Client: The target is a DUF6228 family protein from Crossiella equi, and the binder is a nanobody. Both chains are numbered sequentially from their first residue.
Target sequence: MTELTVRCTHAPRRHLTLSERELDDMTLRFCVDVRDDELDVHVHAVEFQPWDIDGLPGLVDGLLADFTGWTGERRWQGEHLDLAATFHSGGHIRLKWTVRPTPPYEDAWELSLFTWVEAGEGLRQLAGDVRAFFDRRR
Starting nanobody: QVQLVESGGGLVQAGGSLRLSCAASGIILSINLSAWYRQDPGKQRALVARITDDGKTKYDDSVKGRFTISRDNAKNTVHLQMNSLKPEDTAVYYCNAYNLDLKEIYWGQGTQVTVSS

A model of the two together, with the target as the first chain:
């Protein structure tokens, strides 16, 4: 899988796309695009270390395991990408994606985007797509 | 329980050399990636050098040609040879290792490197 697109169910034009993945010596590089009305951001390179490659899918798989709900925020934090998730009534999950530059530097920018996904089929599909994009065997 | 212990840091004059060592203790089945990171006060840790279990290396541009990372698989040790040291190399250096099978990351306690002008 060479591309991952996360679309917001509440605002269909809002999405985050990971693309152009390249695995090198057990680190993974990829581009991130963030799109919304009047917003178009392209991050040229994000680099994941081996623990990031395992950690983000692990967080999403954990959300899927608790698809009937949880209290509070579930969060995975990498140096260059964060994901936080809250469970809301009606089976609506709010995801907060945060992107930071690679390499990090003092006073560096960061960008956050909220996307919504529904528990059940929506979350199942997200978990599958995340696992496929971060699979080291591709 | 796996622990990483750094050694070899200290005070050195500009132009000098240091050799950092990182020894792993405890039961270790396999380490797939080893690295040295540095941390300046108030900043995030930054990669200096890394080495895979089959010997492939990568270096931060600021240290290429001056630093060499190596590993001894038989002894589960990783070294960073630091030559032609500059005052800007002053930082706390951390050893890092990752086991892909267990999905476990290990960090050392850090060792101070200080380069005087």
């Amino acid at each position: 899988m060479t591309e991952l697109t996360v679309r917001c169910t509440h605002a269909p034009r809002r999405h985050l796309t990971l693309s152009e993945r390249e695995l090198d010596d057990m680190t993974l590089r990829f581009c991130v695009d963030v799109r919304d009305d009047e917003l178009d951001v392209h991050v040229h390179a994000v680099e994941f270390q081996p623990w990031d490659i395992d950690g983000l899918p692990g967080l999403v798989d954990g959300l899927l395991a608790d698809f009937t709900g949880w209290t509070g925020e579930r969060r995975w934090q990498g140096e260059h990408l964060d994901l936080a998730a809250t469970f809301h009534s009606g089976g609506h999950i709010r995801l907060k994606w945060t992107v930071r530059p690679t390499p990090p530097y003092e006073d560096a920018w960061e960008l956050s985007l909220f996307t919504w996904v529904e528990a059940g089929e929506g979350l199942r599909q997200l978990a599958g797509d995340v696992r496929a994009f971060f699979d080291r065997r591709r | 329980q796996v622990q990483l212990v750094e050694s070899g840091g200290g005070l050195v004059q500009a132009g000098g050399s240091l050799r950092l060592s990182c020894a792993a203790s405890g039961i270790i089945l396999s380490i797939n990636l080893s690295a040295w990171y540095r941390q300046d006060p108030g900043k995030q840790r930054a990669l200096v050098a890394r080495i895979t279990d089959d010997g492939k290396t990568k270096y931060d541009d600021s240290v290429k040609g001056r630093f060499t990372i190596s590993r001894d698989n038989a002894k589960n040790t990783v070294h960073l040879q630091m030559n032609s040291l500059k005052p800007e190399d002053t930082a706390v250096y951390y050893c890092n290792a990752y086991n892909l099978d267990l999905k476990e990351i290990y960090w050392g306690q850090g060792t101070q490197v200080t380069v005087s002008s």

Consultant: Everything I say about binding is a computed judgement, drawn from how well a structure prediction model rates each modelled interface; neither the structures nor the outcomes are measured.

Client: Round one, against the starting design. Give me a call on N32S + Y98Q + I105Y: keep, cut, or indifferent?

Consultant: Cut; predicted binding worsens, and the start remains the incumbent. In the incumbent, Asn32 in CDR1 touches the target's Met26. Tyr98 and Ile105, both in CDR3, sit against Trp51, and Tyr98 also reaches Pro50 and hydrogen-bonds to Asp54. The variant's modelled pose is too uncertain to show what replaces these contacts. One likely cost is that Gln98 has no aromatic ring to offer Pro50 and Trp51.

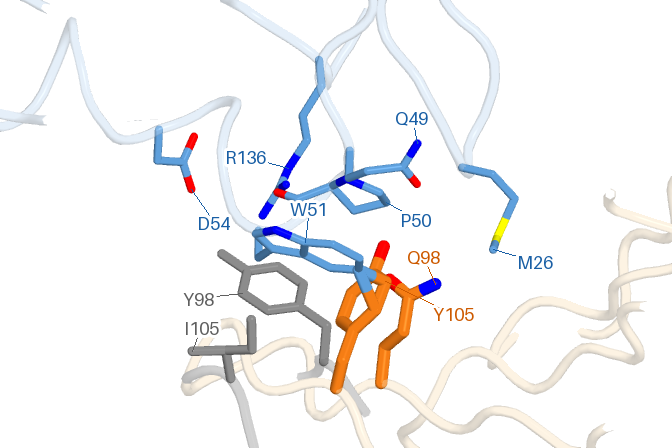
Close-up of Y98Q + I105Y, with old side chains gray, new ones orange and target residues blue, among them Pro50, Trp51 and Asp54. Throughout, dashed lines are the polar contacts of just the one model drawn; the description keeps to bonds found in a majority of the models.

Client: Next, classify R50S + L100F as affinity-enhancing, affinity-reducing, or neutral toward the target.

Consultant: Affinity-reducing, by prediction, so the incumbent stays. Arg50 in CDR2 is a busy residue: it forms a salt bridge with the target's Asp25, bonds to that residue's backbone, and both hydrogen-bonds to and packs against Thr27. Leu100 in CDR3 rests on Met26 and Arg136. The model settles on no reliable placement for Ser50 or Phe100. Serine is short and uncharged, so it probably cannot replace arginine's pairing with Asp25. Whether Phe100 adds to the harm is unclear.

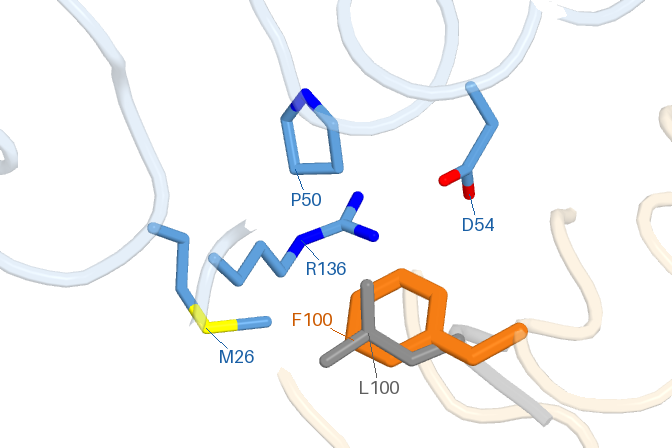
Close-up of L100F near the target's Met26 and Arg136.

Client: Is the incumbent improved by N96E + Y98R + L100V?

Consultant: It appears not; binding is predicted to worsen, and the incumbent is unchanged. All three positions are in CDR3. Asn96 lies against the target's Trp51, Tyr98 covers Pro50 and Trp51 while bonding to Asp54, and Leu100 meets Met26 and Arg136. With the mutations, the predicted complex is too unsure for contacts to be read. Arg98 could in principle attract Asp54, but it gives up tyrosine's aromatic ring, which may matter more here.

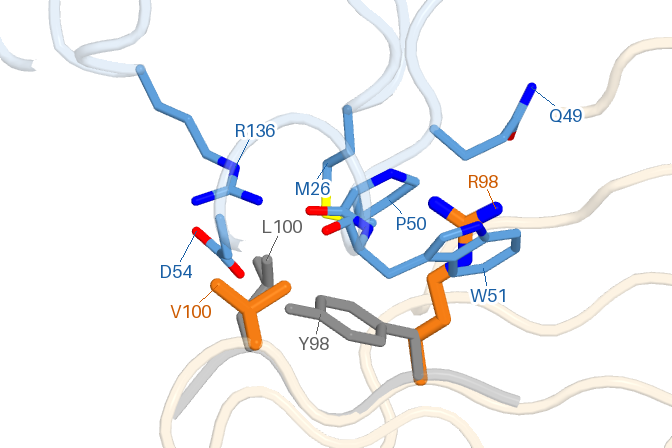
Close-up of Y98R + L100V, laid onto the earlier design's pose, near the target's Pro50, Trp51, Asp54 and Arg136.

Client: Would you tell me where L33A + R50W + N96Y stands relative to the incumbent in binding the target?

Consultant: Behind it, by prediction, so nothing carries forward. Leu33 in CDR1 packs against the target's Pro50, Arg50 holds Asp25 and Thr27, and Asn96 leans on Trp51. No trustworthy pose emerges for the variant. Trp50 is large and aromatic but carries no charge, so the salt bridge to Asp25 is presumably lost. Ala33 also offers Pro50 less surface. The round cannot say which change weighs most.

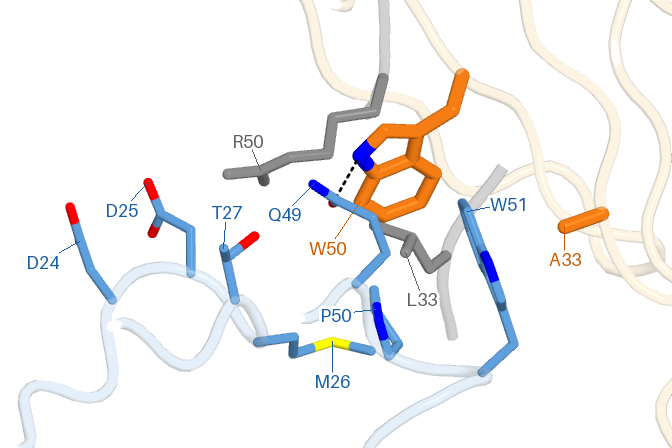
Close-up of R50W + L33A near the target's Asp25, Thr27 and Pro50.

Client: Determine whether R50T + Y98T retains, exceeds, or falls short of the incumbent's binding.

Consultant: It is expected to fall short, and the incumbent holds. This pair alters the charged contact with the target's Asp25 and Thr27 at position 50, and the aromatic contact with Pro50, Trp51 and Asp54 at position 98. The modelled variant has no dependable arrangement at either site. Threonine is small and uncharged, so it probably replaces neither arginine's charge nor tyrosine's ring.

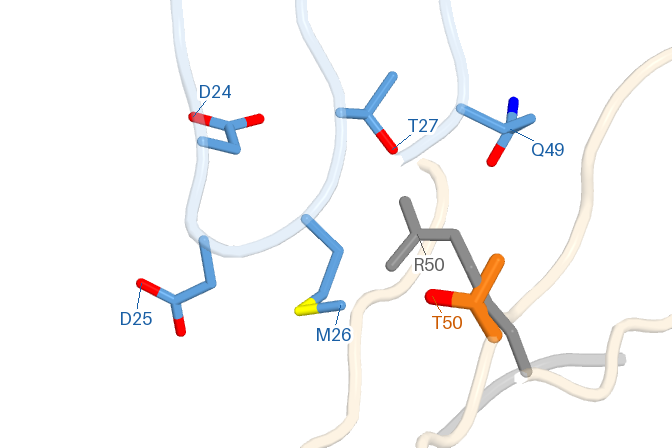
Close-up of R50T near the target's Asp25, Met26 and Thr27.

Client: Any binding benefit from T52S + Y98W + I105W?

Consultant: None is predicted; it's a liability, and the incumbent stays. Thr52 in CDR2 touches the target's Asp25 and Met26, while Tyr98 and Ile105 share Trp51. Again the variant's pose is too doubtful to interpret. Tryptophan keeps an aromatic ring at 98, so losing aromaticity cannot be the explanation. Two larger side chains may crowd the area around Trp51, but the contacts don't settle it.

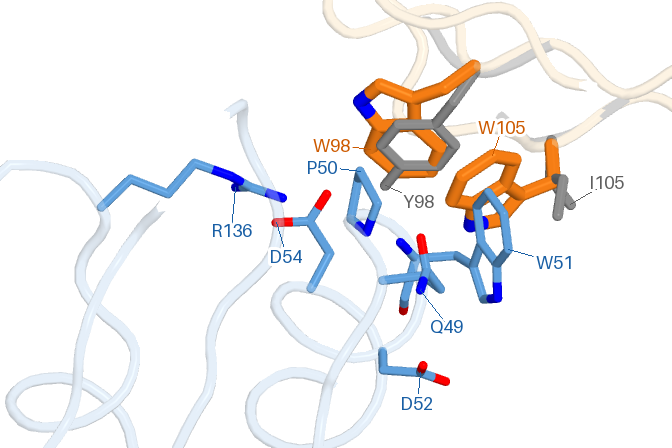
Close-up of Y98W + I105W, laid onto the earlier design's pose, near the target's Pro50, Trp51 and Asp54.

Client: Give me a call on N32S + R50L + K58E: keep, cut, or indifferent?

Consultant: Cut; binding is predicted to worsen, and the incumbent is retained. Asn32 touches the target's Met26, and Arg50 pairs with Asp25 and Thr27. Lys58 in CDR2 forms a salt bridge with Glu47, although the like-charged Arg29 is also close. The mutated interface isn't modelled with any confidence. K58E probably sets a negative charge against Glu47, while Leu50 has no charge for Asp25; their separate costs can't be told apart.

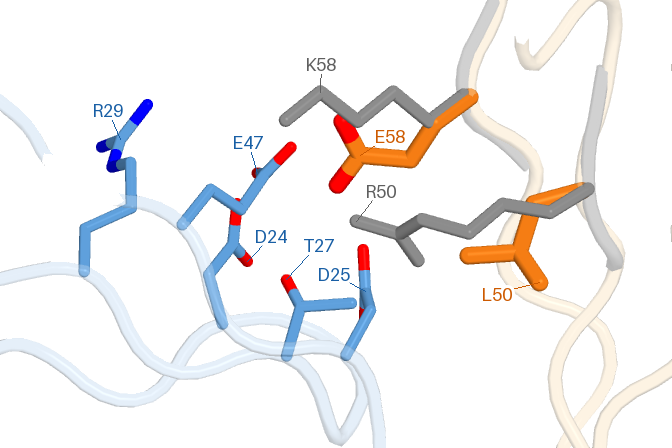
Close-up of R50L + K58E, laid onto the earlier design's pose, near the target's Asp25, Arg29 and Glu47.

Client: Classify L33I + T52N + N99D as affinity-enhancing, affinity-reducing, or neutral.

Consultant: Affinity-enhancing, by prediction, so this variant becomes the incumbent. Ile33 still packs against the target's Pro50 and now reaches Met26. At position 52, threonine's packing on Asp25 and Met26 gives way to a hydrogen bond from Asn52 to Asp25. Residue 99, in CDR3, has no steady target contact before or after. Elsewhere, Tyr37 and Arg50 gain hydrogen bonds to Gln49, Lys103 gains a salt bridge with Asp54, and Asn32 lets go of Met26. Asparagine's polar side chain plausibly suits Asp25, but the three mutations share the credit.

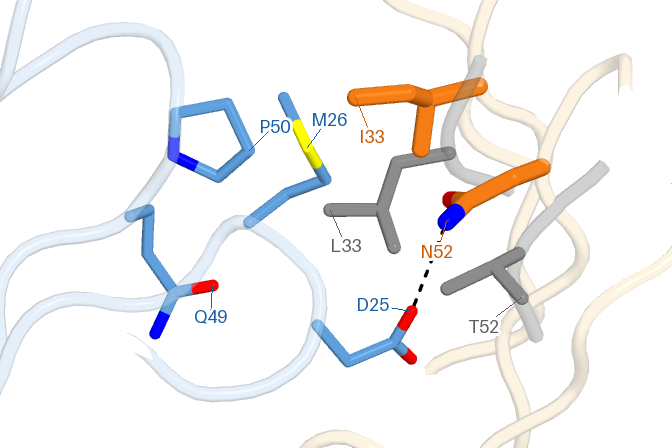
Close-up of L33I + T52N near the target's Asp25, Met26 and Pro50.

Client: Is that new incumbent improved by R50T + L100E + I105H?

Consultant: It appears not; predicted binding worsens by a large margin, and the incumbent stands. Here Arg50 hydrogen-bonds to the target's Thr27 and Gln49, Leu100 packs on Met26, and Ile105 packs on Trp51. The replacements have no reliable modelled pose. L100E and I105H swap greasy side chains for polar ones beside Met26 and Trp51, a likely penalty, on top of losing Arg50.

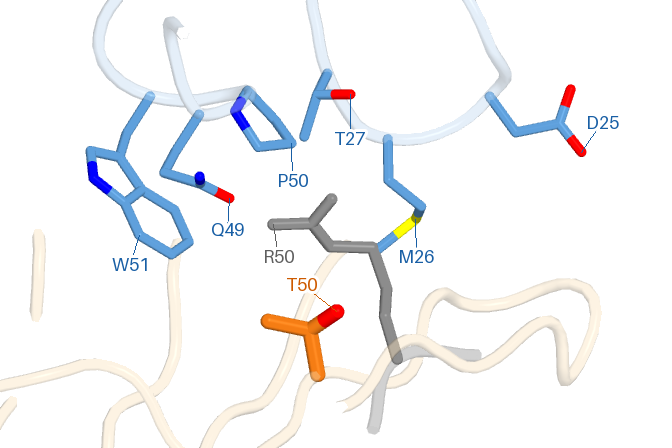
Close-up of R50T near the target's Thr27, Gln49 and Trp51.

Client: Where does N96T + L100I stand relative to the incumbent?

Consultant: Well ahead, by prediction: a large gain, and the variant is the new incumbent. The direct contacts look modest. Thr96 only grazes the target's Trp51, where Asn96 packed, and Ile100 moves from Met26 to Arg136. Around them, Ala35 now packs on Trp51, Tyr37 trades its hydrogen bond to Gln49 for one to Trp51, and Gln44 shifts from Pro104 to Arg100. Lys103 loses its salt bridge with Asp54. These shifts don't clearly explain so large a gain.

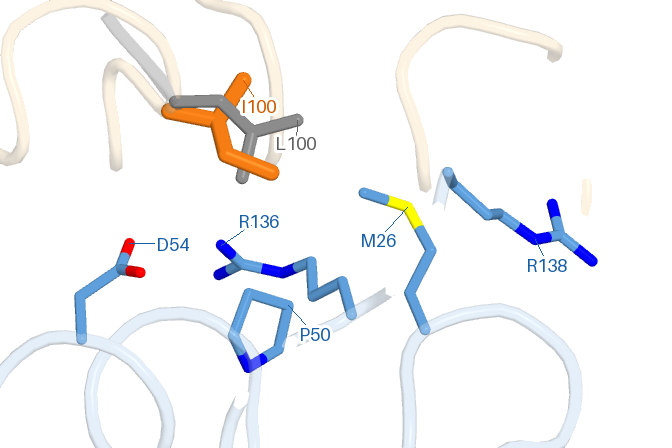
Close-up of L100I near the target's Met26 and Arg136.

Client: Determine whether N52R + K58H + Y98D retains, exceeds, or falls short of the incumbent's binding.

Consultant: It falls far short, by prediction, and the incumbent is kept. Asn52 hydrogen-bonds to the target's Asp25 and packs on Met26. Lys58 pairs with Glu47 and packs on Thr27, and Tyr98 bridges Pro50, Trp51 and Asp54. The variant yields no pose worth reading. Asp98 likely brings a negative charge towards the target's own Asp54, besides removing the ring, but the other two mutations may contribute too.

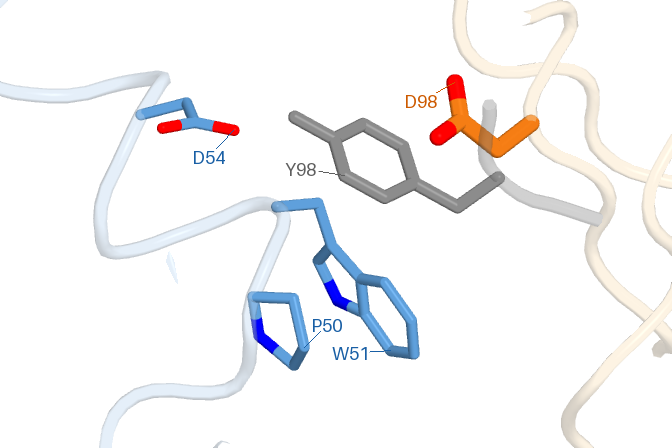
Close-up of Y98D, laid onto the earlier design's pose, near the target's Pro50, Trp51 and Asp54.

Client: Any binding benefit from I33L + N52H + K56G?

Consultant: None; it's predicted to be a serious liability, and the incumbent stays. The binder settles into a different pose. Leu33 packs on the target's Gln49 and Trp51 instead of Met26 and Pro50. His52 keeps Met26 but drops the hydrogen bond to Asp25. Gly56, having no side chain, loses the contact Lys56 makes with Asp25. Weaker hold on Asp25 may be the problem, though the shifted pose blurs each mutation's part.

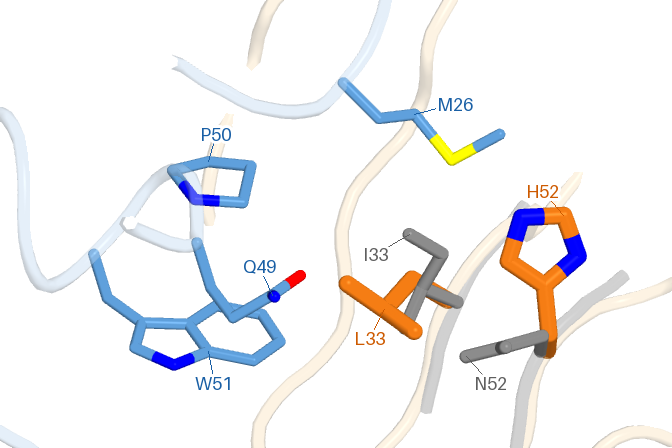
Close-up of I33L + N52H, with the old binder laid onto the new pose, near the target's Met26, Gln49, Pro50 and Trp51.

Client: Give me a call on R50M + T96V + K103G: keep, cut, or indifferent?

Consultant: Cut; predicted binding drops sharply, and the incumbent remains. Arg50 bonds to the target's Asp25 backbone, Thr27 and Gln49, and packs on Met26, Pro50 and Trp51. Met50 keeps only the packing on Met26 and Trp51. Val96 packs on Trp51 better than Thr96 does, while Gly103 loses Asp54. Lys56 gains Met26 and Tyr98 gains a hydrogen bond to Arg136, but Ile33 leaves Met26, Ala35 leaves Trp51 and Gln44 leaves Arg100. Methionine probably cannot replace arginine's polar bonds, whatever Val96 adds.

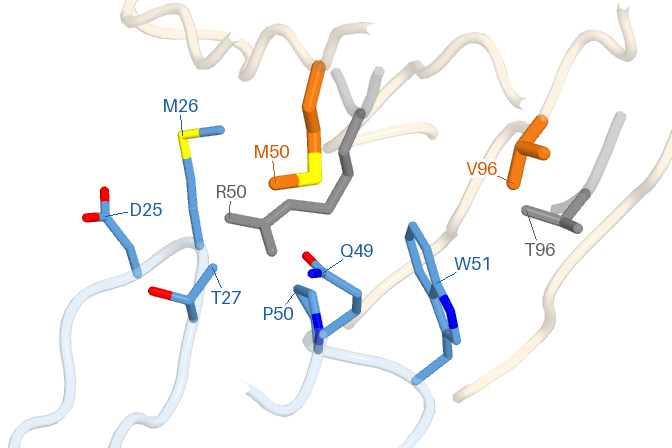
Close-up of R50M + T96V near the target's Asp25, Thr27, Gln49 and Trp51.

Client: Classify N52S + T96Q + I100L as affinity-enhancing, affinity-reducing, or neutral.

Consultant: Affinity-reducing, by prediction, so the incumbent holds. Ser52 loses the hydrogen bond to the target's Asp25 and only brushes Met26. Gln96 packs on Trp51 more firmly than Thr96, and Leu100 moves from Arg136 to Met26. Arg50 even gains a salt bridge with Asp25, and the binder's Asp54 no longer sits near that like-charged residue, though Ala46 loses Pro104. Serine's shorter side chain may explain the loss at 52, but the mixed contacts leave the overall result partly unexplained.

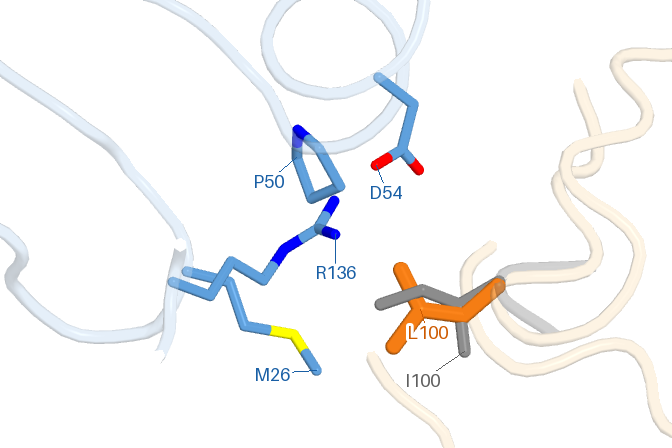
Close-up of I100L near the target's Met26 and Arg136.

Client: Is the incumbent improved by Y98N + I100T?

Consultant: It appears not; binding is predicted to worsen greatly, and the incumbent is unchanged. Tyr98 still packs on the target's Pro50 and Trp51 and bonds to Asp54, while Ile100 packs on Arg136. No confident arrangement replaces them. Asn98 is polar, but without an aromatic ring it likely covers Pro50 and Trp51 poorly. Thr100's share is unknown.

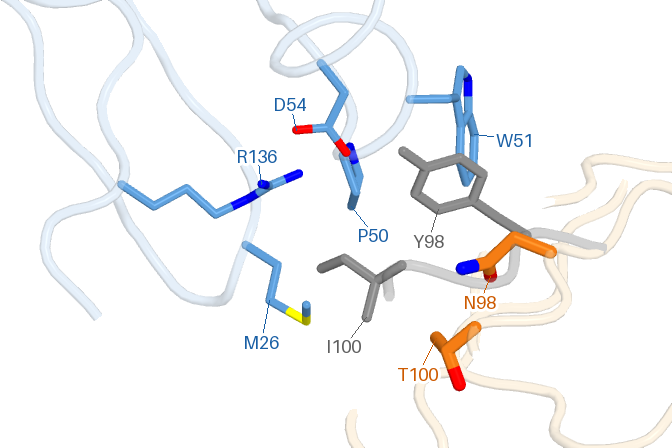
Close-up of Y98N + I100T, laid onto the earlier design's pose, near the target's Pro50, Trp51, Asp54 and Arg136.

Client: Where does I33L + I100L + I105L stand relative to the incumbent?

Consultant: Ahead, by prediction, so it takes over as the incumbent. Leu33 keeps the target's Met26 and Pro50 and adds Trp51. Leu105 still packs on Trp51, as Ile105 does. Leu100 has no steady contact, whereas Ile100 touches Arg136. The binder's Asp54 also moves out of range of the target's like-charged Asp25. The extra greasy contact at 33 may help, but no mutation here is tested alone.

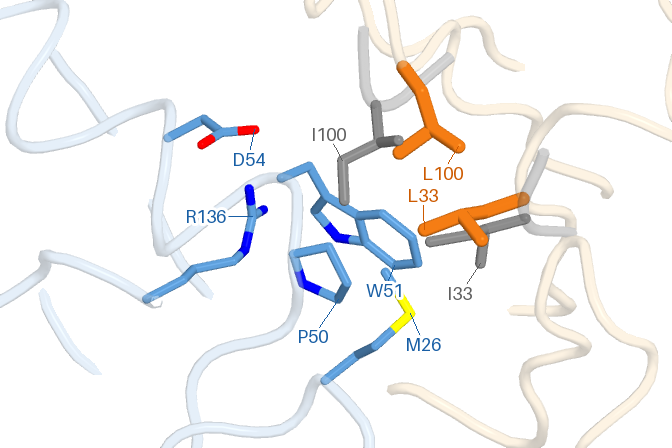
Close-up of I33L + I100L near the target's Met26, Pro50, Trp51 and Arg136.

Client: Which design finishes as the best, and how does it compare with the start?

Consultant: The last one, predicted to bind far better than the start. It differs by T52N, N96T, N99D and I105L; positions 33 and 100 pass through isoleucine and return to leucine.
Final nanobody: QVQLVESGGGLVQAGGSLRLSCAASGIILSINLSAWYRQDPGKQRALVARINDDGKTKYDDSVKGRFTISRDNAKNTVHLQMNSLKPEDTAVYYCTAYDLDLKELYWGQGTQVTVSS

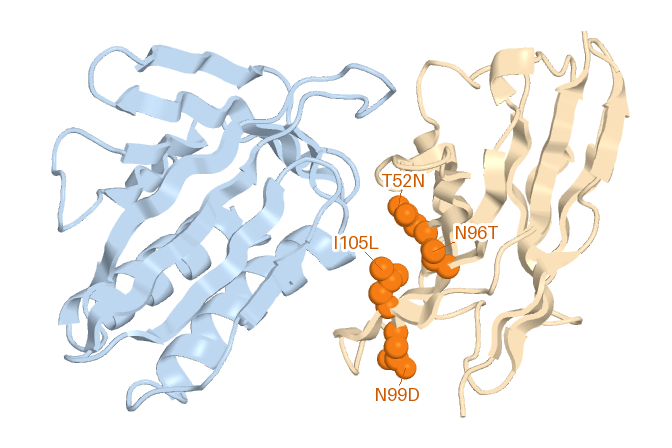
The whole final complex, with the target pale blue, the binder pale orange, and the side chains that differ from the start shown as orange spheres.

Client: So what does this target want from a binder?

Consultant: The predictions favor a greasy, partly aromatic surface over the target's Met26, Pro50 and Trp51, edged with polar and charged groups for its acidic residues. Mutations always come in groups, so these lessons are leanings.

Arg50 looks central: it reaches Asp25, Thr27 and Gln49, and every round that replaces it, with Ser, Thr, Leu, Met or Trp, is predicted to lose. Tyr98 is just as consistent. Gln, Arg, Thr, Trp, Asp and Asn all appear in losing rounds, so keep the tyrosine against Pro50, Trp51 and Asp54.

Position 33 favors a large aliphatic side chain, Leu or Ile. Position 105 also favors an aliphatic one against Trp51; Tyr, Trp and His all sit in losing rounds. At 52, Asn bonding to Asp25 is the best supported choice. At 96, Thr appears in the better designs even though it barely touches Trp51, and stronger packing there by Val or Gln doesn't rescue its round. Position 100 is less clear: Leu and Ile both occur in good designs, while Phe, Val, Glu and Thr occur only in losing ones.

Keep Lys58 for Glu47, and preferably Lys56 and Lys103 near Asp25 and Asp54. Avoid adding negative charge beside those acidic residues, and avoid trading away Arg50 or Tyr98 for gains elsewhere.